# Fitting a nanobody to a DUF1905 domain protein

A tryptophan, the largest of the amino acids, sat in a loop of the target, a DUF1905 domain-containing protein from Actinomycetes. It shared the binding site with nonpolar side chains on the strands and a scattering of polar and charged groups. Every structure and binding verdict here came from computation, not from experiment.

Target sequence: MTHDASARSVDDEDDFEEFTFRARLQSDSDNAGAWTVVVWPGSYELLGSRMPVKVAGTVDDMPVSTSVLPFGDGAHMLPLRADVRRRLAARGTHLGDEVAVRLHRR

Starting nanobody (VHH) sequence: QWQLVESGGGLVQAGGSLRLSCTASGFLSLIAAIGWYRQTAGNEREWVAFITSSGLIRYADSVKGRFTISRDNAKNTVYLQMNSLKPEDTAVYYCAAQLKRDIEEVHWGQGTPVTVSS

A model of the two together, with the target as the first chain:
Amino acid sequence: MTHDASARSVDDEDDFEEFTFRARLQSDSDNAGAWTVVVWPGSYELLGSRMPVKVAGTVDDMPVSTSVLPFGDGAHMLPLRADVRRRLAARGTHLGDEVAVRLHRR
Amino acid sequence: QWQLVESGGGLVQAGGSLRLSCTASGFLSLIAAIGWYRQTAGNEREWVAFITSSGLIRYADSVKGRFTISRDNAKNTVYLQMNSLKPEDTAVYYCAAQLKRDIEEVHWGQGTPVTVSS
Repeated sequence: MTHDASARSVDDEDDFEEFTFRARLQSDSDNAGAWTVVVWPGSYELLGSRMPVKVAGTVDDMPVSTSVLPFGDGAHMLPLRADVRRRLAARGTHLGDEVAVRLHRR
Repeated sequence: QWQLVESGGGLVQAGGSLRLSCTASGFLSLIAAIGWYRQTAGNEREWVAFITSSGLIRYADSVKGRFTISRDNAKNTVYLQMNSLKPEDTAVYYCAAQLKRDIEEVHWGQGTPVTVSS
């Protein structure tokens, strides 16, 4: 490991730890007004945290920026804002459909 | 300024019960998720339970069957009913919320201490 004392400042670390997974869009409950979410299995270990974690990235190329919430069972829940859900629905992606998720910590 | 205020902490004997309250300065309808975390001295804060705006409830494995989270929208308050308390439940309990308008930020209360004596 070497310290870079160079004047070059092009070392961009915000893409350094990118996580990718596929998950189904699902309702977070059976109740009226349920959220659209994805569950990120194994995320406690990948993130090294059981706390809310700030993330940014994409869901099927739709930009997202949010906090994932601890969900138990080693996983976090990624809530989708209404505008992201509407845009996915406009492209024909609905509950039960699988999406590609790309996230990095912010 | 959005704020959360916890109350209801105190000293209780093992096997006893305690009810925590978290009152929000704004309407709960503006909250995406709200819940409870706890921290023992010298340790990281750990998640306990949450309830979402849609009514989804999740619990950490260590408290399932003993703790119940609920909400009263008219009072802008979320409760944590803690039954069958153990000395291991001793911690400072924090309320935390994620707002719909600012979904990426988690807002923390100041904490309410709970001590469970043997």

Residues were numbered sequentially along each chain, without an antibody scheme. Of the binder's three recognition loops, CDR1 lay against target Trp35, CDR2 reached target Asp28 and Asp73, and CDR3 ran beside the target strand around Ser67. The binder's framework covered target Met51, Pro52 and Pro70 to Gly72.

A script chose the substitutions, all in the binder. Each variant was built from and compared with the parent, meaning the best design so far, initially the starting nanobody.

## 1. p.Ala33Ser and p.Glu104Asp

Binder Ala33 rested on target Trp35, while binder Glu104 engaged target Ser65, Thr66, Ser67 and Arg106. With both substitutions introduced, predicted affinity held steady, and the parent was kept.

Binder Ser33 only grazed target Leu69. The shorter aspartate retained the backbone hydrogen bond to target Ser67 and the salt bridge to Arg106, but lost Ser65 and Thr66. New backbone bonds from binder Ile103 may have compensated.

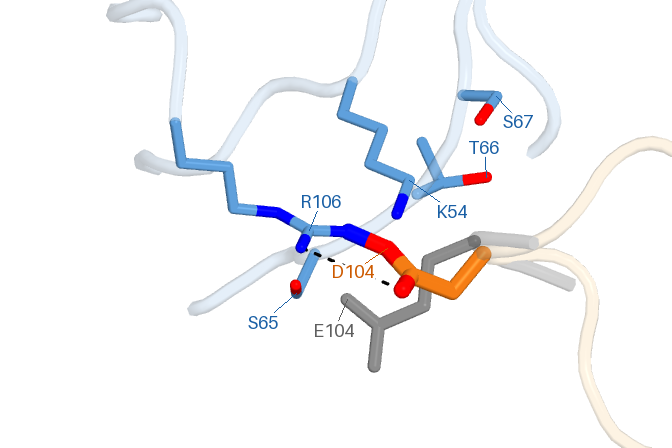
The p.Glu104Asp substitution near target Ser65, Ser67 and Arg106, with the old side chain gray, the new one orange and target residues blue. The close-ups each come from a single predicted structure, whose polar contacts are dashed; a bond that most other predictions lack is treated as absent in the text.

## 2. p.Leu56Ile

Binder Leu56, in CDR2, lay against target Asp28. The p.Leu56Ile substitution was expected to weaken binding and was dropped.

Isoleucine still touched target Asp28, so the contacts did not explain the loss. Branching closer to the backbone may have suited the loop less well.

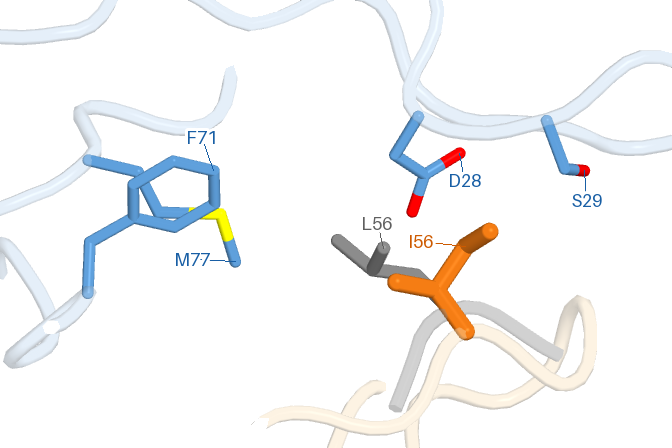
The p.Leu56Ile substitution near target Asp28, Phe71 and Met77.

## 3. p.Ser54Arg

Binder Ser54, in CDR2, hydrogen-bonded to target Asp28, made a backbone bond with Asn31 and touched Ala34. For the p.Ser54Arg variant, modelled binding deteriorated, so the parent stayed.

Arginine kept the latter two contacts and reached target Gly33, but lost the Asp28 bond. A small, well-placed hydroxyl apparently served that aspartate better than a long side chain of opposite charge.

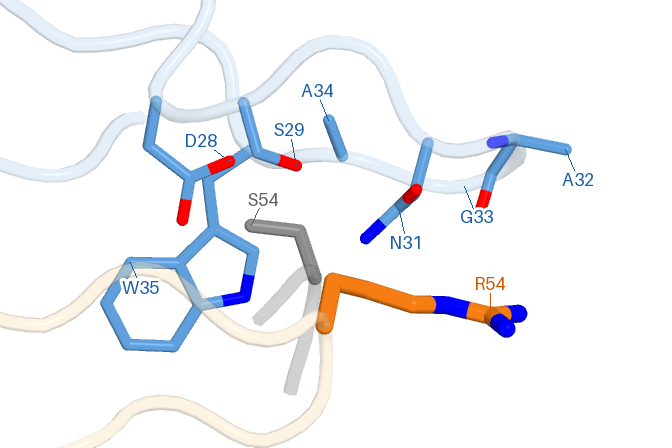
The p.Ser54Arg substitution near target Asp28, Asn31, Gly33 and Ala34.

## 4. p.Thr52Ser

Binder Thr52, also in CDR2, hydrogen-bonded to target Asp28 and leaned on Trp35. With p.Thr52Ser introduced, computed affinity fell, and threonine was retained.

Serine preserved both interactions, although binder Ile103 lost contact with target Pro79. The local contacts gave no clear cause; threonine's extra methyl group may have helped orient the hydroxyl.

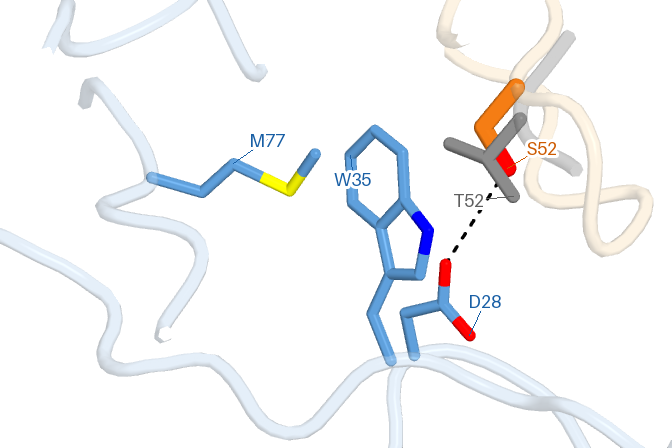
The p.Thr52Ser substitution near target Asp28, Trp35 and Met77.

## 5. p.Gly55Asn

Binder Gly55, in CDR2, only brushed target Asn31. The p.Gly55Asn substitution was expected to leave binding as it was, and was not adopted.

Asparagine found no consistent partner on the target, suggesting that this position lay at the interface's margin.

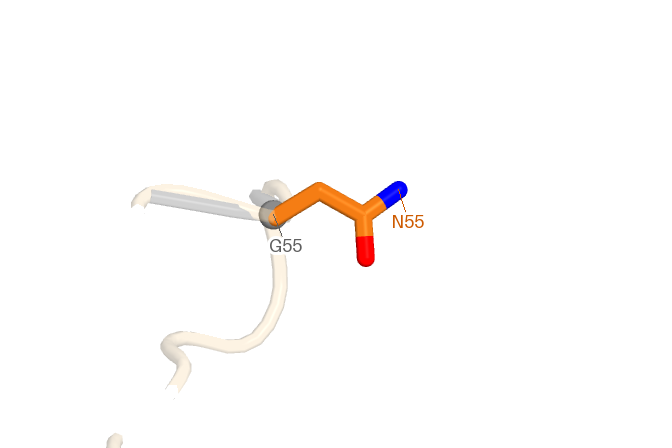
The p.Gly55Asn substitution, with the old binder laid onto the new pose and no target residue close enough to draw.

## 6. p.Gly55Lys

The same binder glycine, with its faint contact to target Asn31, became lysine. For this variant, predicted binding persisted unchanged, and so did the parent.

Lysine likewise just skimmed target Asn31. The position seemed to accept both neutral and charged polar side chains without making use of them.

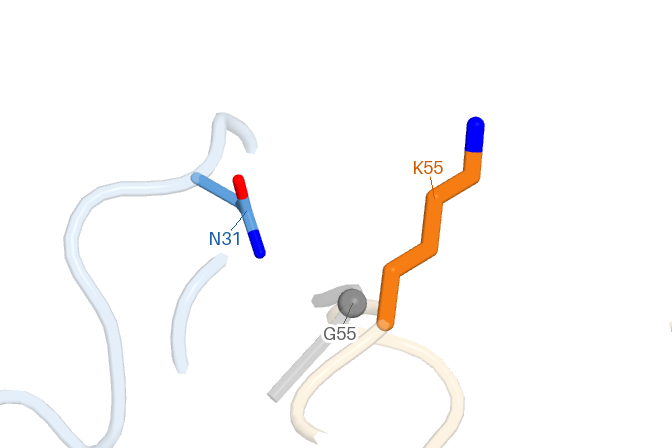
The p.Gly55Lys substitution near target Asn31.

## 7. p.Arg58Tyr

Binder Arg58, in CDR2, lay against target Phe71, hydrogen-bonded to its backbone and formed a salt bridge with target Asp73. With p.Arg58Tyr introduced, predicted affinity fell, and arginine stayed.

Tyrosine still covered target Phe71 but made neither polar interaction. That loss probably outweighed the contacts gained by binder Ile103, Glu104 and Trp108.

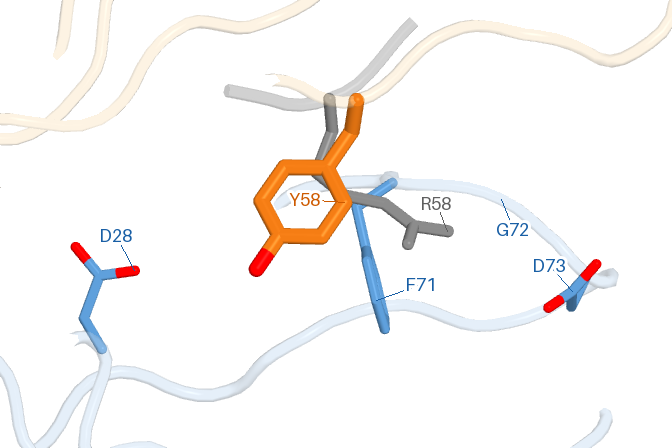
The p.Arg58Tyr substitution near target Phe71, Gly72 and Asp73.

## 8. p.Ile103Arg

Binder Ile103, in CDR3, rested on target Pro79. The p.Ile103Arg substitution was expected to leave binding much the same, and was not carried forward.

Arginine gave up that contact and sat near the like charge of target Arg81, while its backbone hydrogen-bonded to that of target Ser67. These effects may have cancelled.

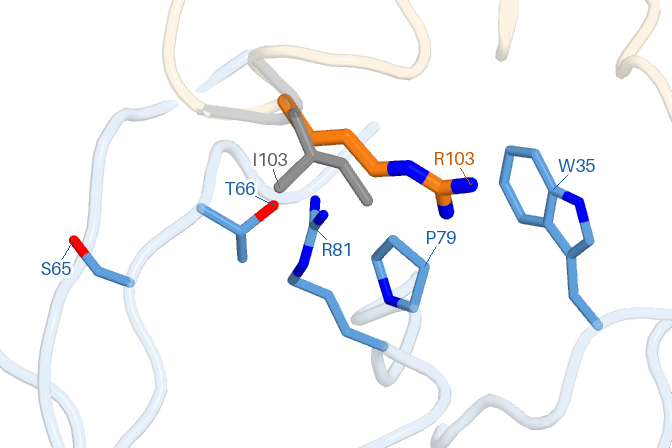
The p.Ile103Arg substitution near target Thr66, Pro79 and Arg81.

## 9. p.Ala33Gly and p.Arg58Lys

Binder Ala33 touched target Trp35, and binder Arg58 held target Phe71 and Asp73. For the double variant, computed binding deteriorated, and both substitutions were discarded.

Glycine scarcely reached target Trp35. Lysine stayed against target Phe71 but, despite its positive charge, lost the salt bridge as well as the hydrogen bond. Arginine's reach and forked tip probably mattered, although the two substitutions' effects could not be separated.

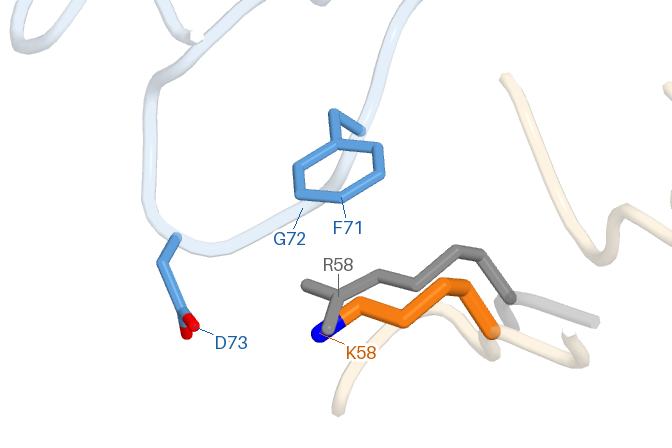
The p.Arg58Lys substitution near target Phe71, Gly72 and Asp73.

## 10. p.Ser53Ile

Binder Ser53, in CDR2, hydrogen-bonded to target Trp35. With p.Ser53Ile introduced, modelled affinity held steady, leaving the parent in place.

Isoleucine lost the bond and made only glancing contact with the tryptophan. That bond was perhaps worth little, as often happens when water can supply an equivalent partner.

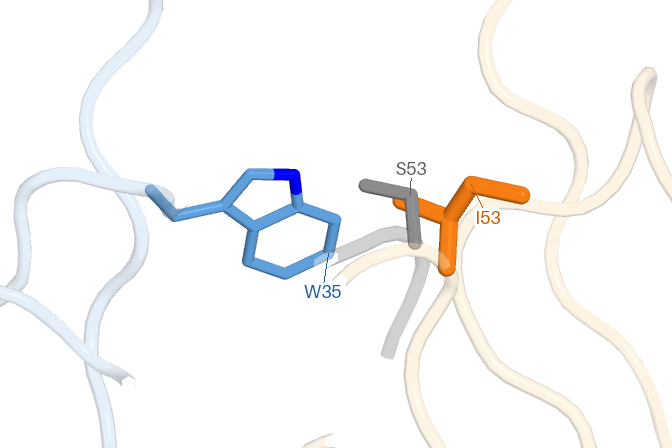
The p.Ser53Ile substitution near target Trp35.

## 11. p.Leu56Tyr

Binder Leu56, which lay against target Asp28, became aromatic. The p.Leu56Tyr substitution was expected to weaken binding and was set aside.

Tyrosine touched both target Asp28 and Phe71, so the contacts offered no explanation. Together with the isoleucine result, this suggested a preference for leucine's particular shape.

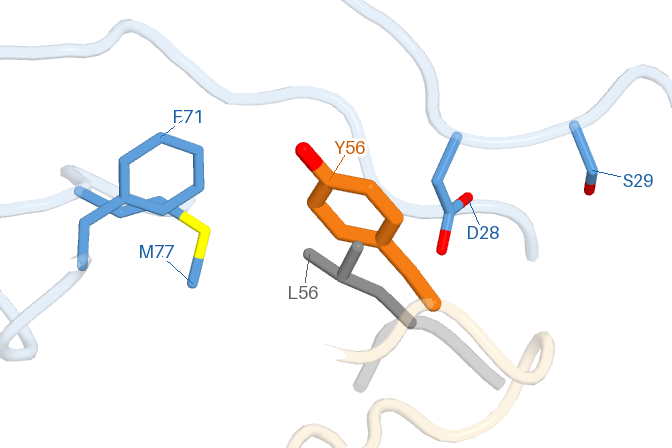
The p.Leu56Tyr substitution near target Asp28, Phe71 and Met77.

## 12. p.Arg58Trp

Tryptophan replaced binder Arg58, the partner of target Phe71 and Asp73. For this variant, predicted binding deteriorated sharply, and the parent stood.

The binder could not be placed reliably on the target, so no new contacts could be assigned. A rigid, uncharged double ring plausibly removed the salt bridge and crowded the site too.

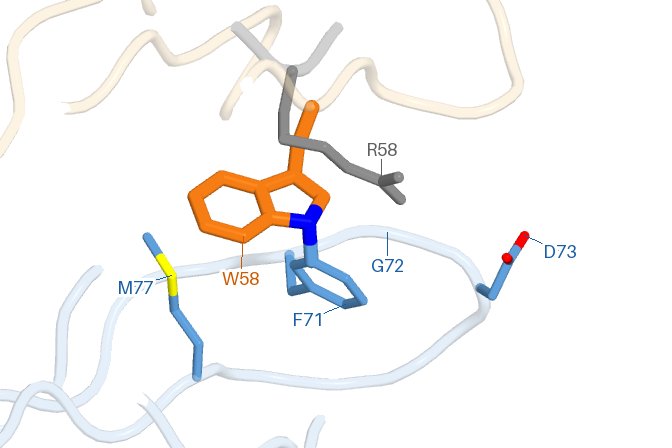
The p.Arg58Trp substitution near target Phe71, Asp73 and Met77.

## 13. p.Ala33Leu

Binder Ala33, in CDR1, offered only a methyl side chain to target Trp35. With p.Ala33Leu introduced, predicted affinity rose, and this variant became the parent.

Leucine settled against target Leu69, a nonpolar pairing that neither serine nor glycine had provided and a likely source of the gain. The interface also shifted elsewhere: binder Leu56 reached target Met77 and binder Asp61 bonded to the backbone of target Asp73, while CDR3 lost some contacts.

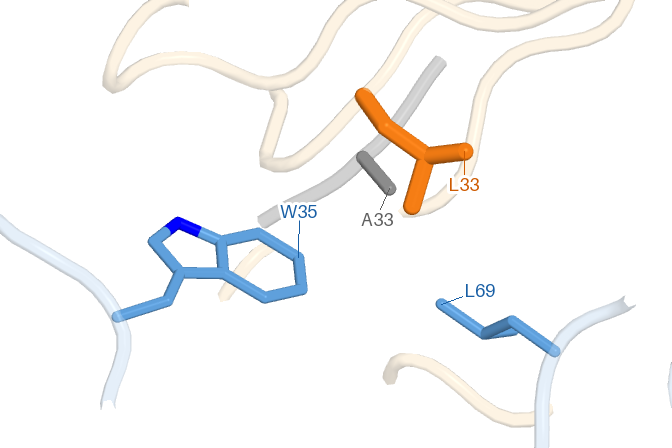
The p.Ala33Leu substitution near target Trp35 and Leu69.

## 14. p.Ala32Phe and p.Glu105Tyr

Binder Ala32, in CDR1, touched target Trp35. Binder Glu105, in CDR3, had originally paired with target Lys54 but had no stable partner in this parent. Together, the substitutions were expected to improve binding, and both were carried forward.

Phenylalanine spanned target Trp35, Leu69, Met77 and Pro79, whereas tyrosine merely brushed target Lys54. Binder Lys100 also gained contact with target Trp35, as binder Thr52 and Ser53 lost theirs. Covering the nonpolar patch was a plausible cause, but neither substitution was tested alone.

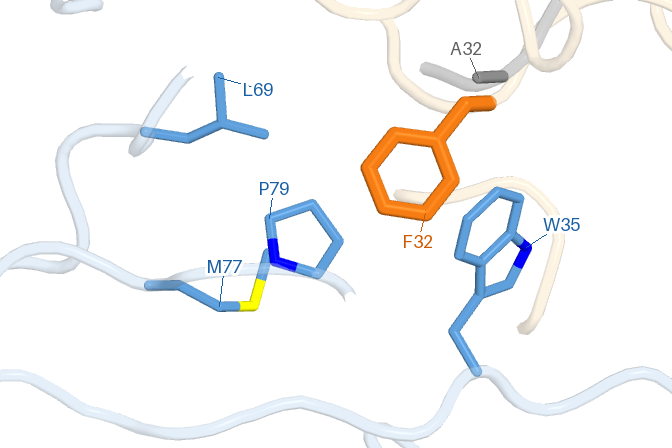
The p.Ala32Phe substitution near target Trp35, Leu69, Met77 and Pro79.

## 15. p.Gln98Leu

Binder Gln98, in CDR3, by now only grazed target Pro52 and Leu69. For the p.Gln98Leu variant, modelled binding improved, making it the new parent.

The new leucine pressed against target Leu69, and binder Leu33 regained its own contact there. In the binder's framework, Tyr37 met target Pro70 and Glu44 hydrogen-bonded to target Ser49. A hydrocarbon probably suited the nonpolar surface better than an amide, which is costly to bury without a partner.

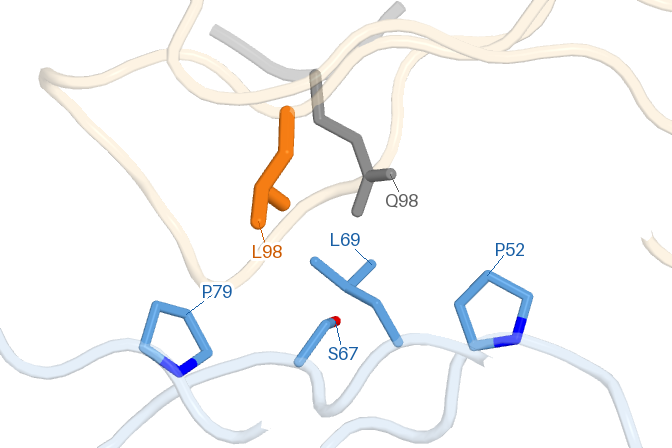
The p.Gln98Leu substitution near target Pro52, Leu69 and Pro79.

## 16. p.Ile103Tyr

In this parent, binder Ile103 nestled among target Trp35, Thr66, Pro79 and Arg81, with backbone hydrogen bonds to target Thr66 and Ser67. With p.Ile103Tyr introduced, computed affinity fell steeply, and isoleucine was kept.

Tyrosine made the same contacts, although binder Lys100 lost a backbone bond with target Arg81. This hardly explained so large a drop. A rigid ring may have fitted poorly where flexible arginine had been tolerated, albeit in an earlier parent.

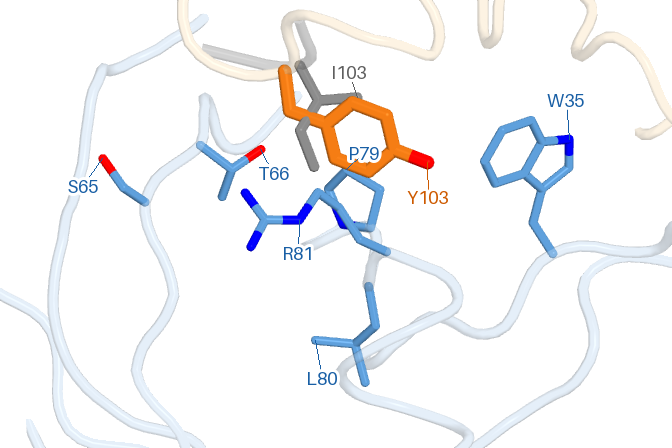
The p.Ile103Tyr substitution near target Trp35, Thr66, Pro79 and Arg81.

## 17. p.Phe50Val

Binder Phe50, in CDR2, now lay against target Phe71. The p.Phe50Val substitution was expected to weaken binding and was not retained.

Valine made no lasting target contact, presumably being too short to replace the ring. Binder Leu56 reached target Phe71 instead, but binder Glu44 lost its bond to target Ser49, and binder Tyr105 its contact with target Lys54.

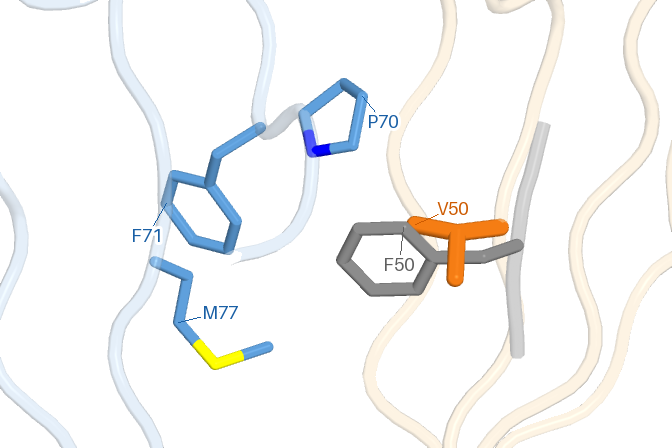
The p.Phe50Val substitution near target Pro70, Phe71 and Met77.

## 18. p.Leu98Val

Binder Leu98 sat against target Leu69. For the p.Leu98Val variant, predicted binding persisted essentially unchanged, so the parent kept its leucine.

Valine still reached target Leu69, although binder Leu33 lost that contact and binder Ile103 lost its backbone bonds. Nonpolar character seemed to matter more here than exact size.

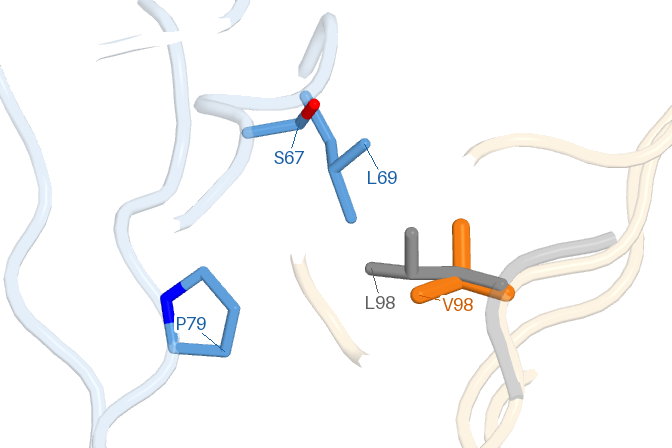
The p.Leu98Val substitution near target Ser67, Leu69 and Pro79.

## 19. p.Leu33Asp and p.Arg58Leu

Binder Leu33 touched target Leu69, while binder Arg58 engaged target Phe71 and Asp73. With both substitutions introduced, predicted affinity fell heavily, and the parent was retained.

No trustworthy pose emerged. Aspartate presumably put a charge against a nonpolar surface, and leucine could not reproduce arginine's polar bonds, but the share due to each remained unknown.

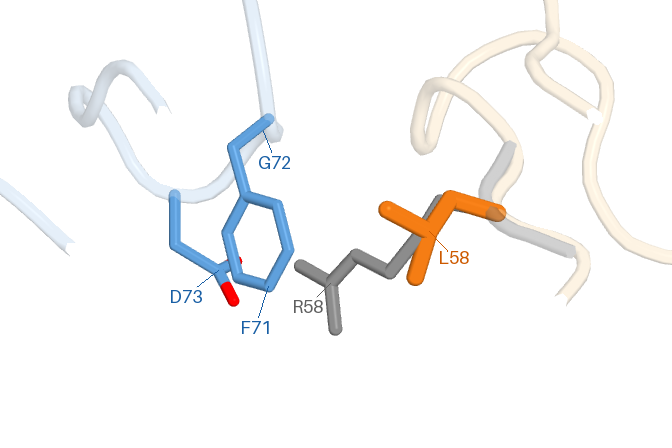
The p.Arg58Leu substitution near target Phe71, Gly72 and Asp73, with the variant laid onto the parent's pose.

## The best design

Variant 15 was the best overall, carrying p.Ala32Phe, p.Ala33Leu, p.Gln98Leu and p.Glu105Tyr. Its predicted binding was far better than the starting nanobody's, and its interface was modelled with confidence.

Final sequence: QWQLVESGGGLVQAGGSLRLSCTASGFLSLIFLIGWYRQTAGNEREWVAFITSSGLIRYADSVKGRFTISRDNAKNTVYLQMNSLKPEDTAVYYCAALLKRDIEYVHWGQGTPVTVSS

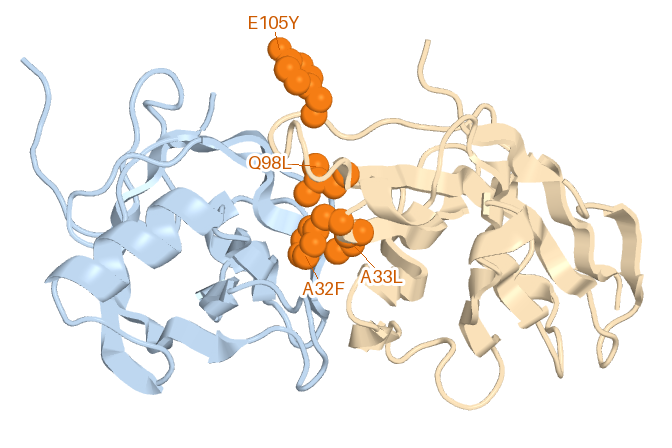
The whole final complex, with the target pale blue, the binder pale orange and the side chains that differ from the start as orange spheres.

## What this target wanted from a binder

The predictions favored nonpolar cover for target Trp35, Leu69, Met77 and Pro79. The binder supplied it through leucine at 33, leucine or valine at 98, isoleucine at 103 and phenylalanine at 32, the last tested only alongside tyrosine at 105.

Around that patch, they favored precisely placed polar groups: binder Thr52 and Ser54 for target Asp28, and binder Arg58 for target Asp73 and the Phe71 backbone. Every variant that replaced this arginine fared worse. Binder Phe50 and Leu56 were also preferred to their tested replacements. The binder's unchanged framework residues Tyr37, Trp47 and Trp108 together covered target Met51, Pro52 and Pro70, while an acidic side chain at binder position 104 paired with target Arg106.

Binder positions 53 and 55 tolerated the changes tried, without benefit. Elsewhere on the binder, the predictions argued against shrinking Phe50 or Thr52, or placing arginine at 54 or tyrosine at 103. Less certainly, they also argued against setting a charge beside target Leu69.